# Side-chain replacements in a minibinder against a phage tail assembly chaperone

The target was a phage tail assembly chaperone from Paracoccaceae.

Target sequence: MFNVVTIPKFTRTVKVQVPDGDSHVEQSFKANFQVLSDDKSEGLNWSDIDGIKAFLREAMISADELVDEKNEPVAFSDEIREGLLSLPYVRVALLKTYTLAQVQESVGN

Starting binder sequence: GLKLKFLNLSEEQLKKIAEFFARMFYPAFKEMGPSLDEVVEYFYNNFKNGIKEELKKELEEIGKEDGREELVEVFLDIFDELEEEQ

Here is the predicted structure of the unmutated complex.
């Protein structure tokens, strides 16, 4: 059987600058992205944080290598997704990672 | 003259970045009348011919006026990342 609908997917390490006192600590996780069509991105409201969240909710289908405060593995879920997207430093890292991947794939092929 | 020295990107890469950012900032421009394609050309020309410090200043002002500081941060980080890959 052949799937006649193929949505390009890719995985990237997302490096996050997490606030820690007066400084930052770099943490990372693996994000599994899908490429959003122009129709999807054009329909999003980019005028505020909710627009950014909506884009990232569509683009990041899952994530791996997440841990809690005790360094125990955390499974990706809708609750975890919304928790990640509620953090500005995570949204910045996600959007940056997605955008760079799109530019690099243009160059690469 | 072409002022690409801080980016060192192909025109195809610059067009892709311009298209991506035009979509992110289009709501701020659409009430003034330009089409999406015109906003793409605006960003492309600024990337192609602009000086990084002038472009950064303009984007920070746009982001502040429209509450898009987060998007501007992403935009500038992307350019810094691509520059470091040079």
């Amino acid at each position: 059987m052949f799937n006649v609908v193929t949505i390009p997917k890719f995985t990237r390490t997302v490096k996050v600058q997490v606030p820690d006192g007066d400084s930052h600590v770099e943490q990372s996780f693996k994000a599994n992205f899908q490429v959003l069509s122009d129709d999807k991105s054009e329909g999003l409201n980019w005028s505020d944080i909710d627009g950014i969240k909506a884009f990232l909710r569509e683009a990041m289908i899952s994530a791996d290598e997440l841990v809690d405060e005790k360094n125990e593995p955390v499974a990706f879920s809708d609750e975890i997704r919304e928790g990640l997207l509620s953090l500005p430093y995570v949204r910045v890292a996600l959007l940056k990672t997605y955008t760079l991947a799109q530019v690099q794939e243009s160059v690469g092929n | 003259g072409l002022k690409l020295k801080f980016l060192n990107l192909s025109e195809e890469q610059l067009k892709k970045i311009a298209e991506f950012f035009a979509r992110m900032f289009y709501p701020a421009f659409k009430e003034m009348g330009p089409s999406l394609d015109e906003v793409v050309e605006y960003f492309y020309n600024n990337f192609k011919n602009g000086i990084k410090e002038e472009l950064k200043k303009e984007l920070e002002e746009i982001g502040k006026e429209d509450g898009r500081e987060e998007l501007v941060e992403v935009f500038l980080d992307i350019f810094d990342e691509l520059e470091e890959e040079q």

All structures and outcomes were computed, and none was confirmed by experiment.

(1) Against the starting design, which served as the first template, Phe20Tyr/Leu36Tyr/Glu70Asp was predicted to give a poorer binder. In the template, Phe20 of helix 1 lay against target Phe55, Leu95, Tyr98 and Thr99, Glu70 of helix 4 formed a salt bridge with target Arg91, and Leu36 of helix 2 had no lasting contact. The mutant could not be placed reliably. A shorter acid might fall short of Arg91, but the replacements were not separated.

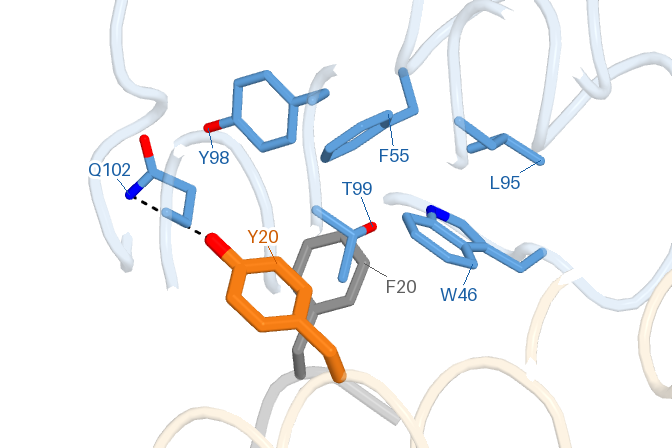
Phe20Tyr near target Phe55, Leu95 and Tyr98, with the old side chain gray, the new one orange and target residues blue. Each close-up shows one of several predicted models, with close polar atoms joined by dashes; only those that persist from model to model count as bonds in the text.

(2) Glu70Leu alone seemed to hurt predicted binding, and its placement was again uncertain. Leucine could in principle retain the packing against target Ile52 and Val92 but could not pair with Arg91, which suggested that the charge mattered.

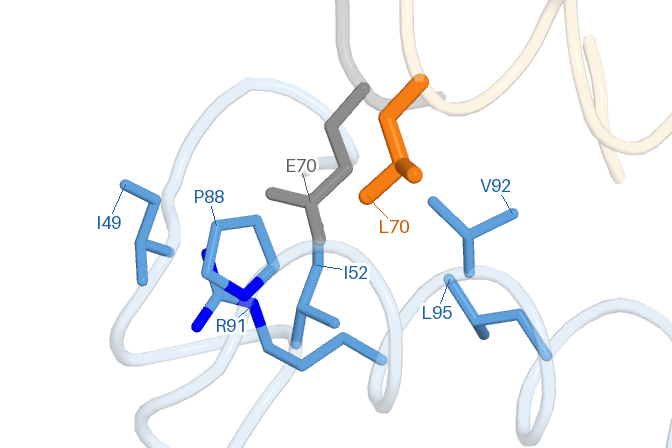
Glu70Leu beside target Ile52, Arg91 and Val92.

(3) Introduced into the template, Glu19Lys/Leu71Gln/Glu73Gln boosted predicted binding. In helix 4, Leu71 had rested on target Trp46 and Ile52; glutamine kept the Ile52 contact and hydrogen-bonded to the backbone of Trp46 and Ser47, plausibly suiting the exposed polar groups of that loop. Gln73 still touched target Val92, and Lys19 only grazed Glu42. Individual contributions were unresolved, and the mutant became the template.

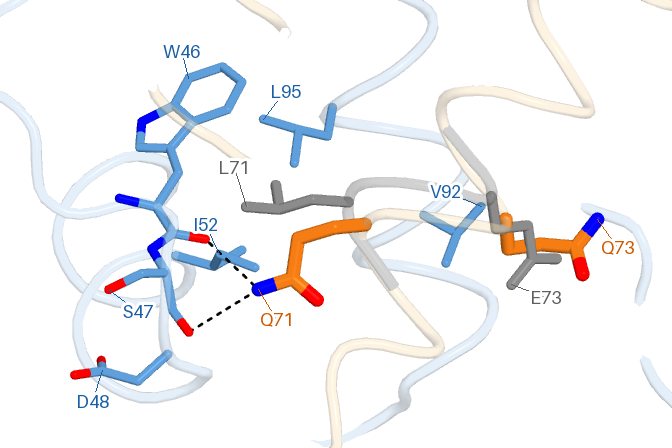
Leu71Gln/Glu73Gln near target Trp46, Ser47, Ile52 and Val92.

(4) Ile17Leu, in helix 1, enhanced modelled binding and was carried forward. Both isomers packed against target Val103, but the binder's Phe20 now reached Val103 as well, and its Lys16 met target Gln102. Moving the side-chain branch may have let the helices settle together more closely.

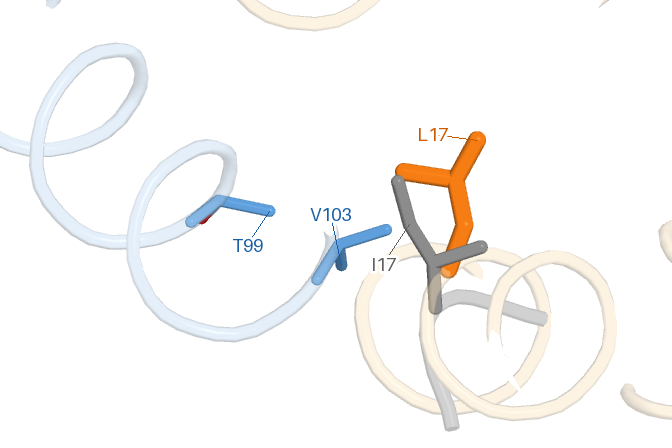
Ile17Leu beside target Thr99 and Val103.

(5) The Lys19Glu/Phe20Met/Glu70Tyr mutant was expected to bind far less avidly than the template. No dependable complex emerged. Lys19 had made no persistent contact, so the likelier causes were removal of the ring lying against target Trp46 and Tyr98 and of the acid paired with Arg91.

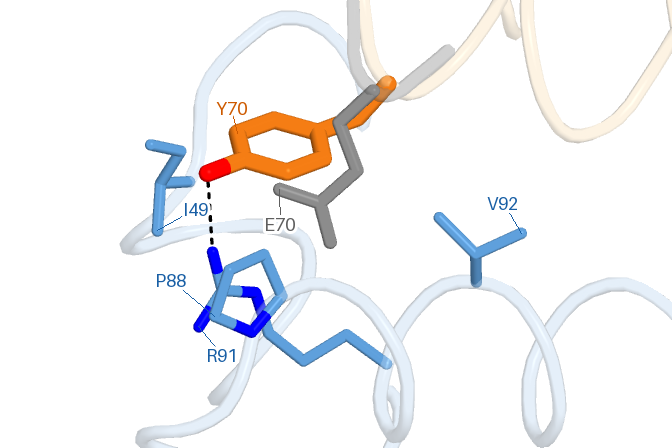
Glu70Tyr near target Ile49, Pro88, Arg91 and Val92.

(6) With Arg23Asn, predicted affinity was roughly maintained. Arg23, in helix 1, had hydrogen-bonded to target Ser41, whereas the shorter asparagine only brushed Glu42. The bonds to Ser41 therefore appeared dispensable. The template was retained.

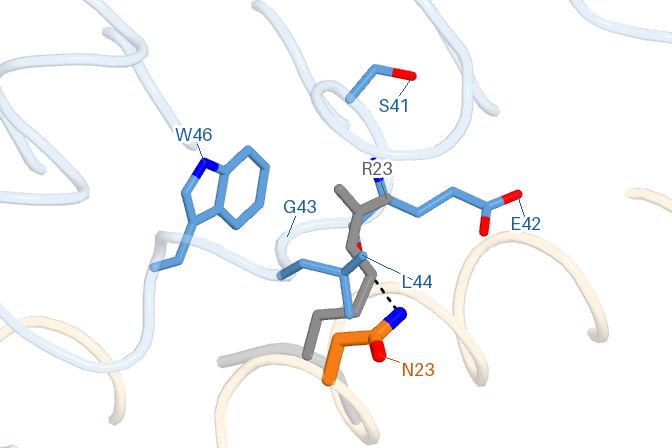
Arg23Asn near target Ser41, Glu42 and Trp46.

(7) Against the template, Glu70Trp/Glu81Tyr was predicted to give a much poorer binder, with no trustworthy placement. These helix 4 glutamates had paired with target Arg91 and Lys96, respectively, and neutral aromatic rings could replace neither salt bridge. The result agreed with the earlier losses at position 70, although Tyr81 may have contributed.

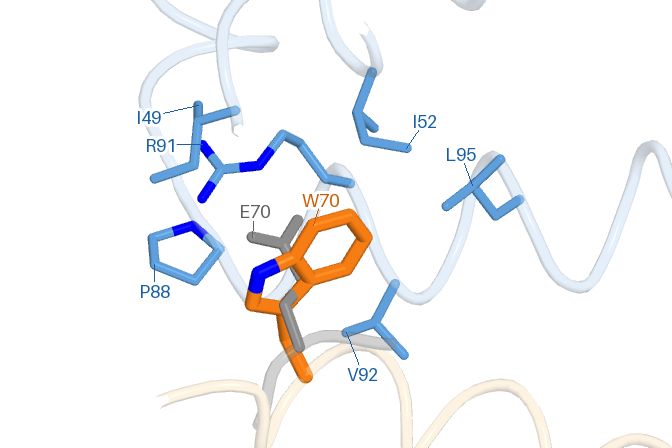
Glu70Trp among target Ile49, Pro88, Arg91 and Val92.

(8) Lys19Asp/Arg68Ile/Val74Ile appeared to hurt modelled binding severely. Arg68, in the loop before helix 4, had hydrogen-bonded to the backbone of target Ser47, which isoleucine scarcely reached. Ile74 kept valine's contacts with target Val92 and Leu95 but lost Lys96, perhaps because the larger side chain fitted less well. Asp19, like the lysine, had no stable partner. No single cause could be assigned.

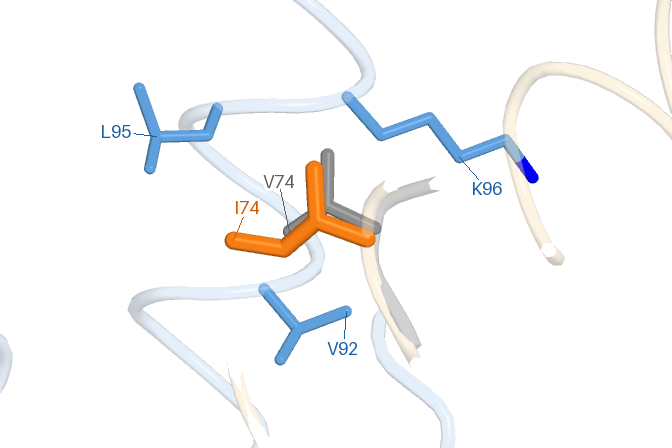
Val74Ile against target Val92, Leu95 and Lys96.

(9) Placed in the template, Leu9Glu/Lys19Arg/Glu81Pro impaired predicted binding. Arg19 gained a salt bridge with target Glu42, but Pro81 gave up the contacts with Lys96 and Leu100 and may have distorted helix 4. Loop residue 9 still touched target Val103, now setting a charge against a nonpolar side chain. The new salt bridge evidently did not offset the other changes.

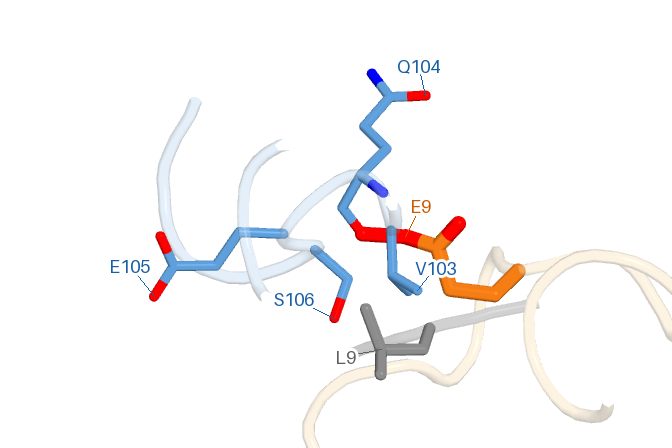
Leu9Glu near target Val103 and Gln104.

(10) Val74Thr/Glu81Arg diminished computed binding. Threonine, similar in size to valine but polar, retained target Leu95 while losing Val92 and Lys96. Arg81 still lay against target Lys96 and Leu100, but like charges now stood in place of a salt bridge. Either replacement could have accounted for the decline.

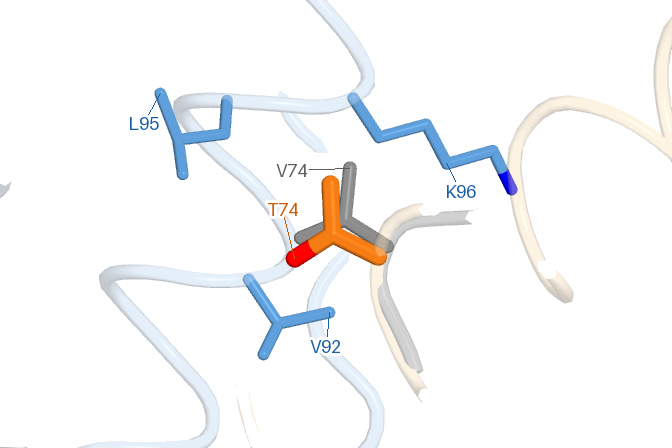
Val74Thr against target Val92, Leu95 and Lys96.

(11) The Lys16Gln/Asp77Tyr/Leu82Val mutant was expected to bind much less avidly than the template. Lys16 had hydrogen-bonded to the backbone of target Gln102, while Asp77 and Leu82 of helix 4 had touched Lys96 and Leu100, respectively. Removing an acid beside Lys96 and shortening a hydrophobic side chain might both have been costly, but the complex was too uncertain to show this.

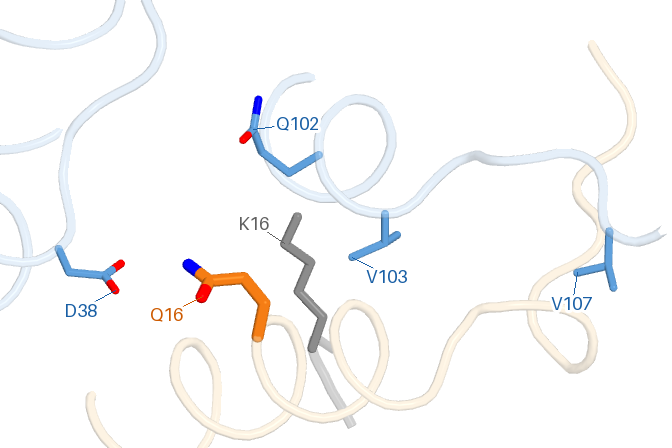
Lys16Gln near target Gln102, Val103 and Val107.

(12) With Lys16Val/Glu81Leu, predicted affinity increased, and this mutant became the template. Valine gave up lysine's hydrogen bond but packed against target Gln102, Val103 and Ser106, where a compact nonpolar group may have fitted well. Leu81 only skimmed target Lys96 and Leu100. The salt bridge from position 81 was thus not essential, although neither replacement was tested alone.

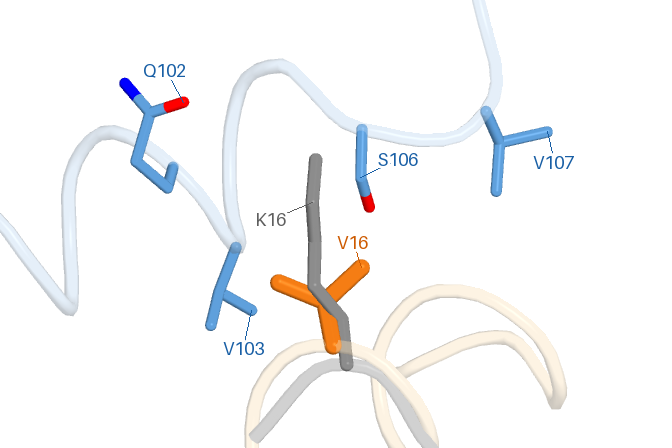
Lys16Val against target Gln102, Val103 and Ser106.

(13) Against the template, Arg23Lys was predicted to leave binding essentially unchanged, and it was not adopted. Lysine preserved the positive charge and a hydrogen bond to target Ser41 but lost the packing against Ser41 and Trp46. As with asparagine, the position appeared tolerant.

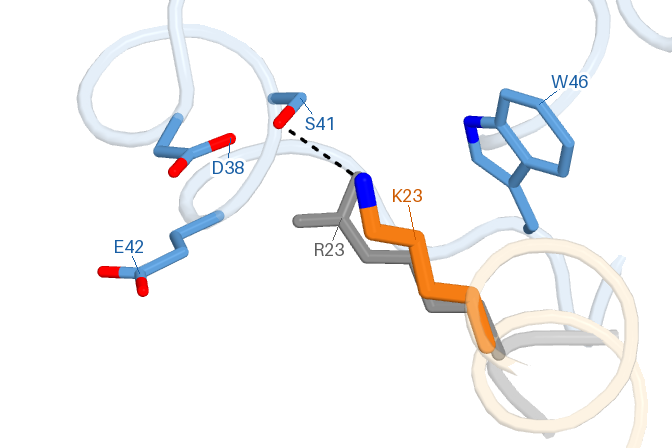
Arg23Lys near target Ser41 and Trp46.

(14) Leu9Trp/Val16Leu seemed to weaken predicted binding. Tryptophan found no partner beyond target Val103, which leucine had already touched. Leu16 also kept Val103 but lost Gln102 and Ser106, suggesting that extra bulk was unhelpful along this target helix, though either replacement could have been responsible.

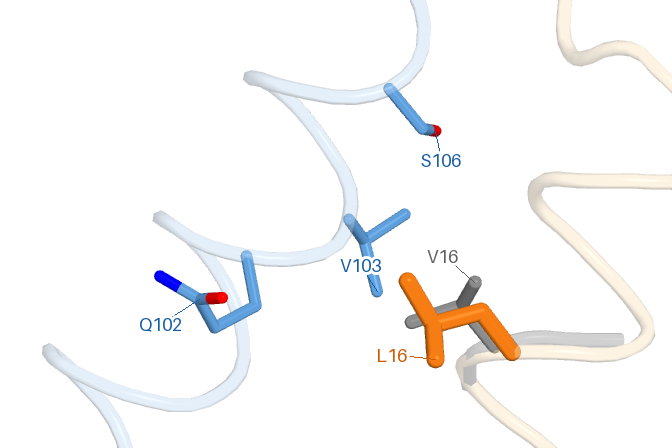
Val16Leu beside target Gln102, Val103 and Ser106.

(15) Introduced together, Arg23Lys/Pro27Ser/Arg68Leu strengthened modelled binding and were carried forward. Pro27, at the end of helix 1, had simply rested on target Ser47; in the mutant, the backbone of binder residues 23, 24, 26 and 27 hydrogen-bonded to it. Lys23 lay against target Trp46, and Leu68 packed on Ser47 in place of arginine's hydrogen bonds. Removing proline frees a backbone amide and may have let the helix end accommodate Ser47. Since Arg23Lys alone had been neutral, the gain probably required one or both of the others.

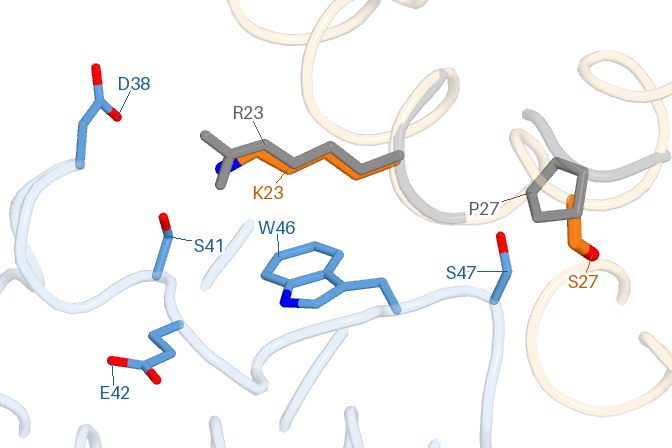
Arg23Lys/Pro27Ser near target Ser41, Trp46 and Ser47.

(16) Phe20Tyr, examined alone, left computed binding about the same and was not retained. Tyrosine packed against target Trp46, Tyr98, Thr99 and Gln102 just as phenylalanine had, and its hydroxyl gained no hydrogen bond. This tolerance suggested that the first mutant had suffered from its other replacements, although the template had since changed.

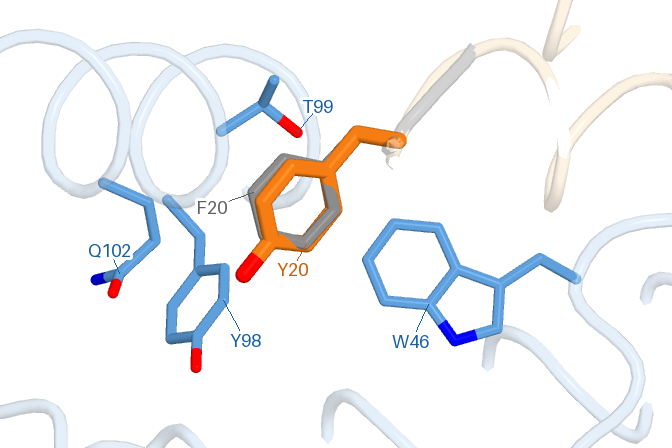
Phe20Tyr among target Trp46, Tyr98, Thr99 and Gln102.

(17) The Gln71Phe/Val74Phe/Asp77Pro mutant was expected to bind far more weakly than the template, and it could not be positioned with confidence. Phe71 could not reproduce glutamine's hydrogen bond to the target Trp46 backbone, Phe74 may have crowded Val92 and Leu95, and proline replaced the acid beside Lys96 while probably disrupting helix 4.

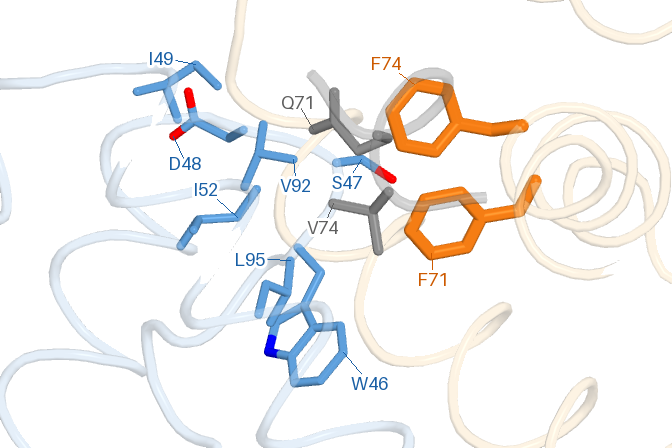
Gln71Phe/Val74Phe near target Trp46, Ile52, Val92 and Leu95, with the mutant laid onto the template's pose.

(18) With Leu2Glu/Val16Glu/Phe20Tyr, predicted affinity decreased sharply. The binder shifted on the target: loop residue 2 left Gln104, residue 16 exchanged its packing on Gln102 and Val103 for a glancing contact with Ser106, and Tyr20 kept only Gln102. Because Phe20Tyr alone had been tolerated, the glutamates were the likelier cause, probably by putting charge where nonpolar packing had been.

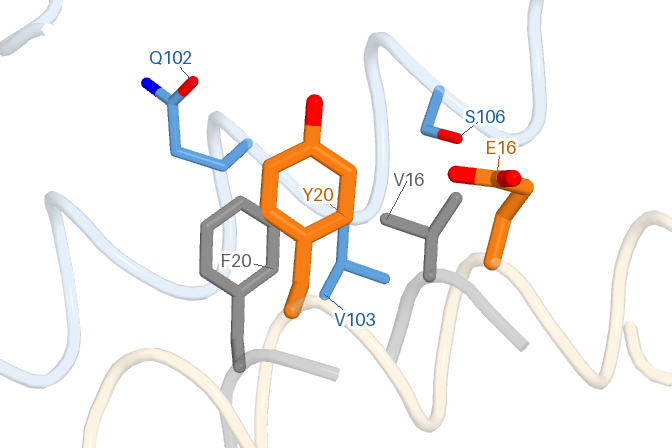
Val16Glu/Phe20Tyr near target Gln102, Val103 and Ser106, with the template binder laid onto the mutant's pose.

The best design was mutant 15, which combined Lys16Val, Ile17Leu, Glu19Lys, Arg23Lys, Pro27Ser, Arg68Leu, Leu71Gln, Glu73Gln and Glu81Leu. It was predicted to bind far better than the starting design, with a confidently modelled interface.

Final binder sequence: GLKLKFLNLSEEQLKVLAKFFAKMFYSAFKEMGPSLDEVVEYFYNNFKNGIKEELKKELEEIGKEDGLEEQVQVFLDIFDLLEEEQ

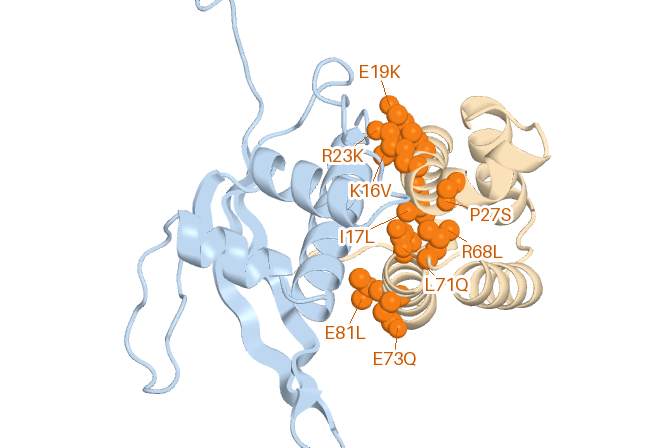
The final complex, with the target pale blue, the binder pale orange and side chains differing from the start as orange spheres.

Overall, the predictions favored an interface carried by binder helices 1 and 4. Helix 1 did best with compact nonpolar residues, Val16 and Leu17, against target Val103, and a phenylalanine or tyrosine at position 20 against Trp46 and Tyr98. Helix 4 did best with Glu70 paired with target Arg91, and Val74 on Val92 and Leu95; Ile78, never varied, lay against Thr99 and Leu100. The target's Trp46–Ser47 loop appeared to favor hydrogen-bonding partners, supplied by Gln71 and the backbone around Ser27. Position 23 was tolerant, and position 81 did not need its acid.

The predictions argued against replacing Glu70, since every mutant that did so fared worse. On the weaker evidence of combined replacements, they also disfavored bulk or polarity at position 74, leucine or glutamate in place of Val16, acids at the nonpolar contacts of positions 2 and 9, and proline within helix 4.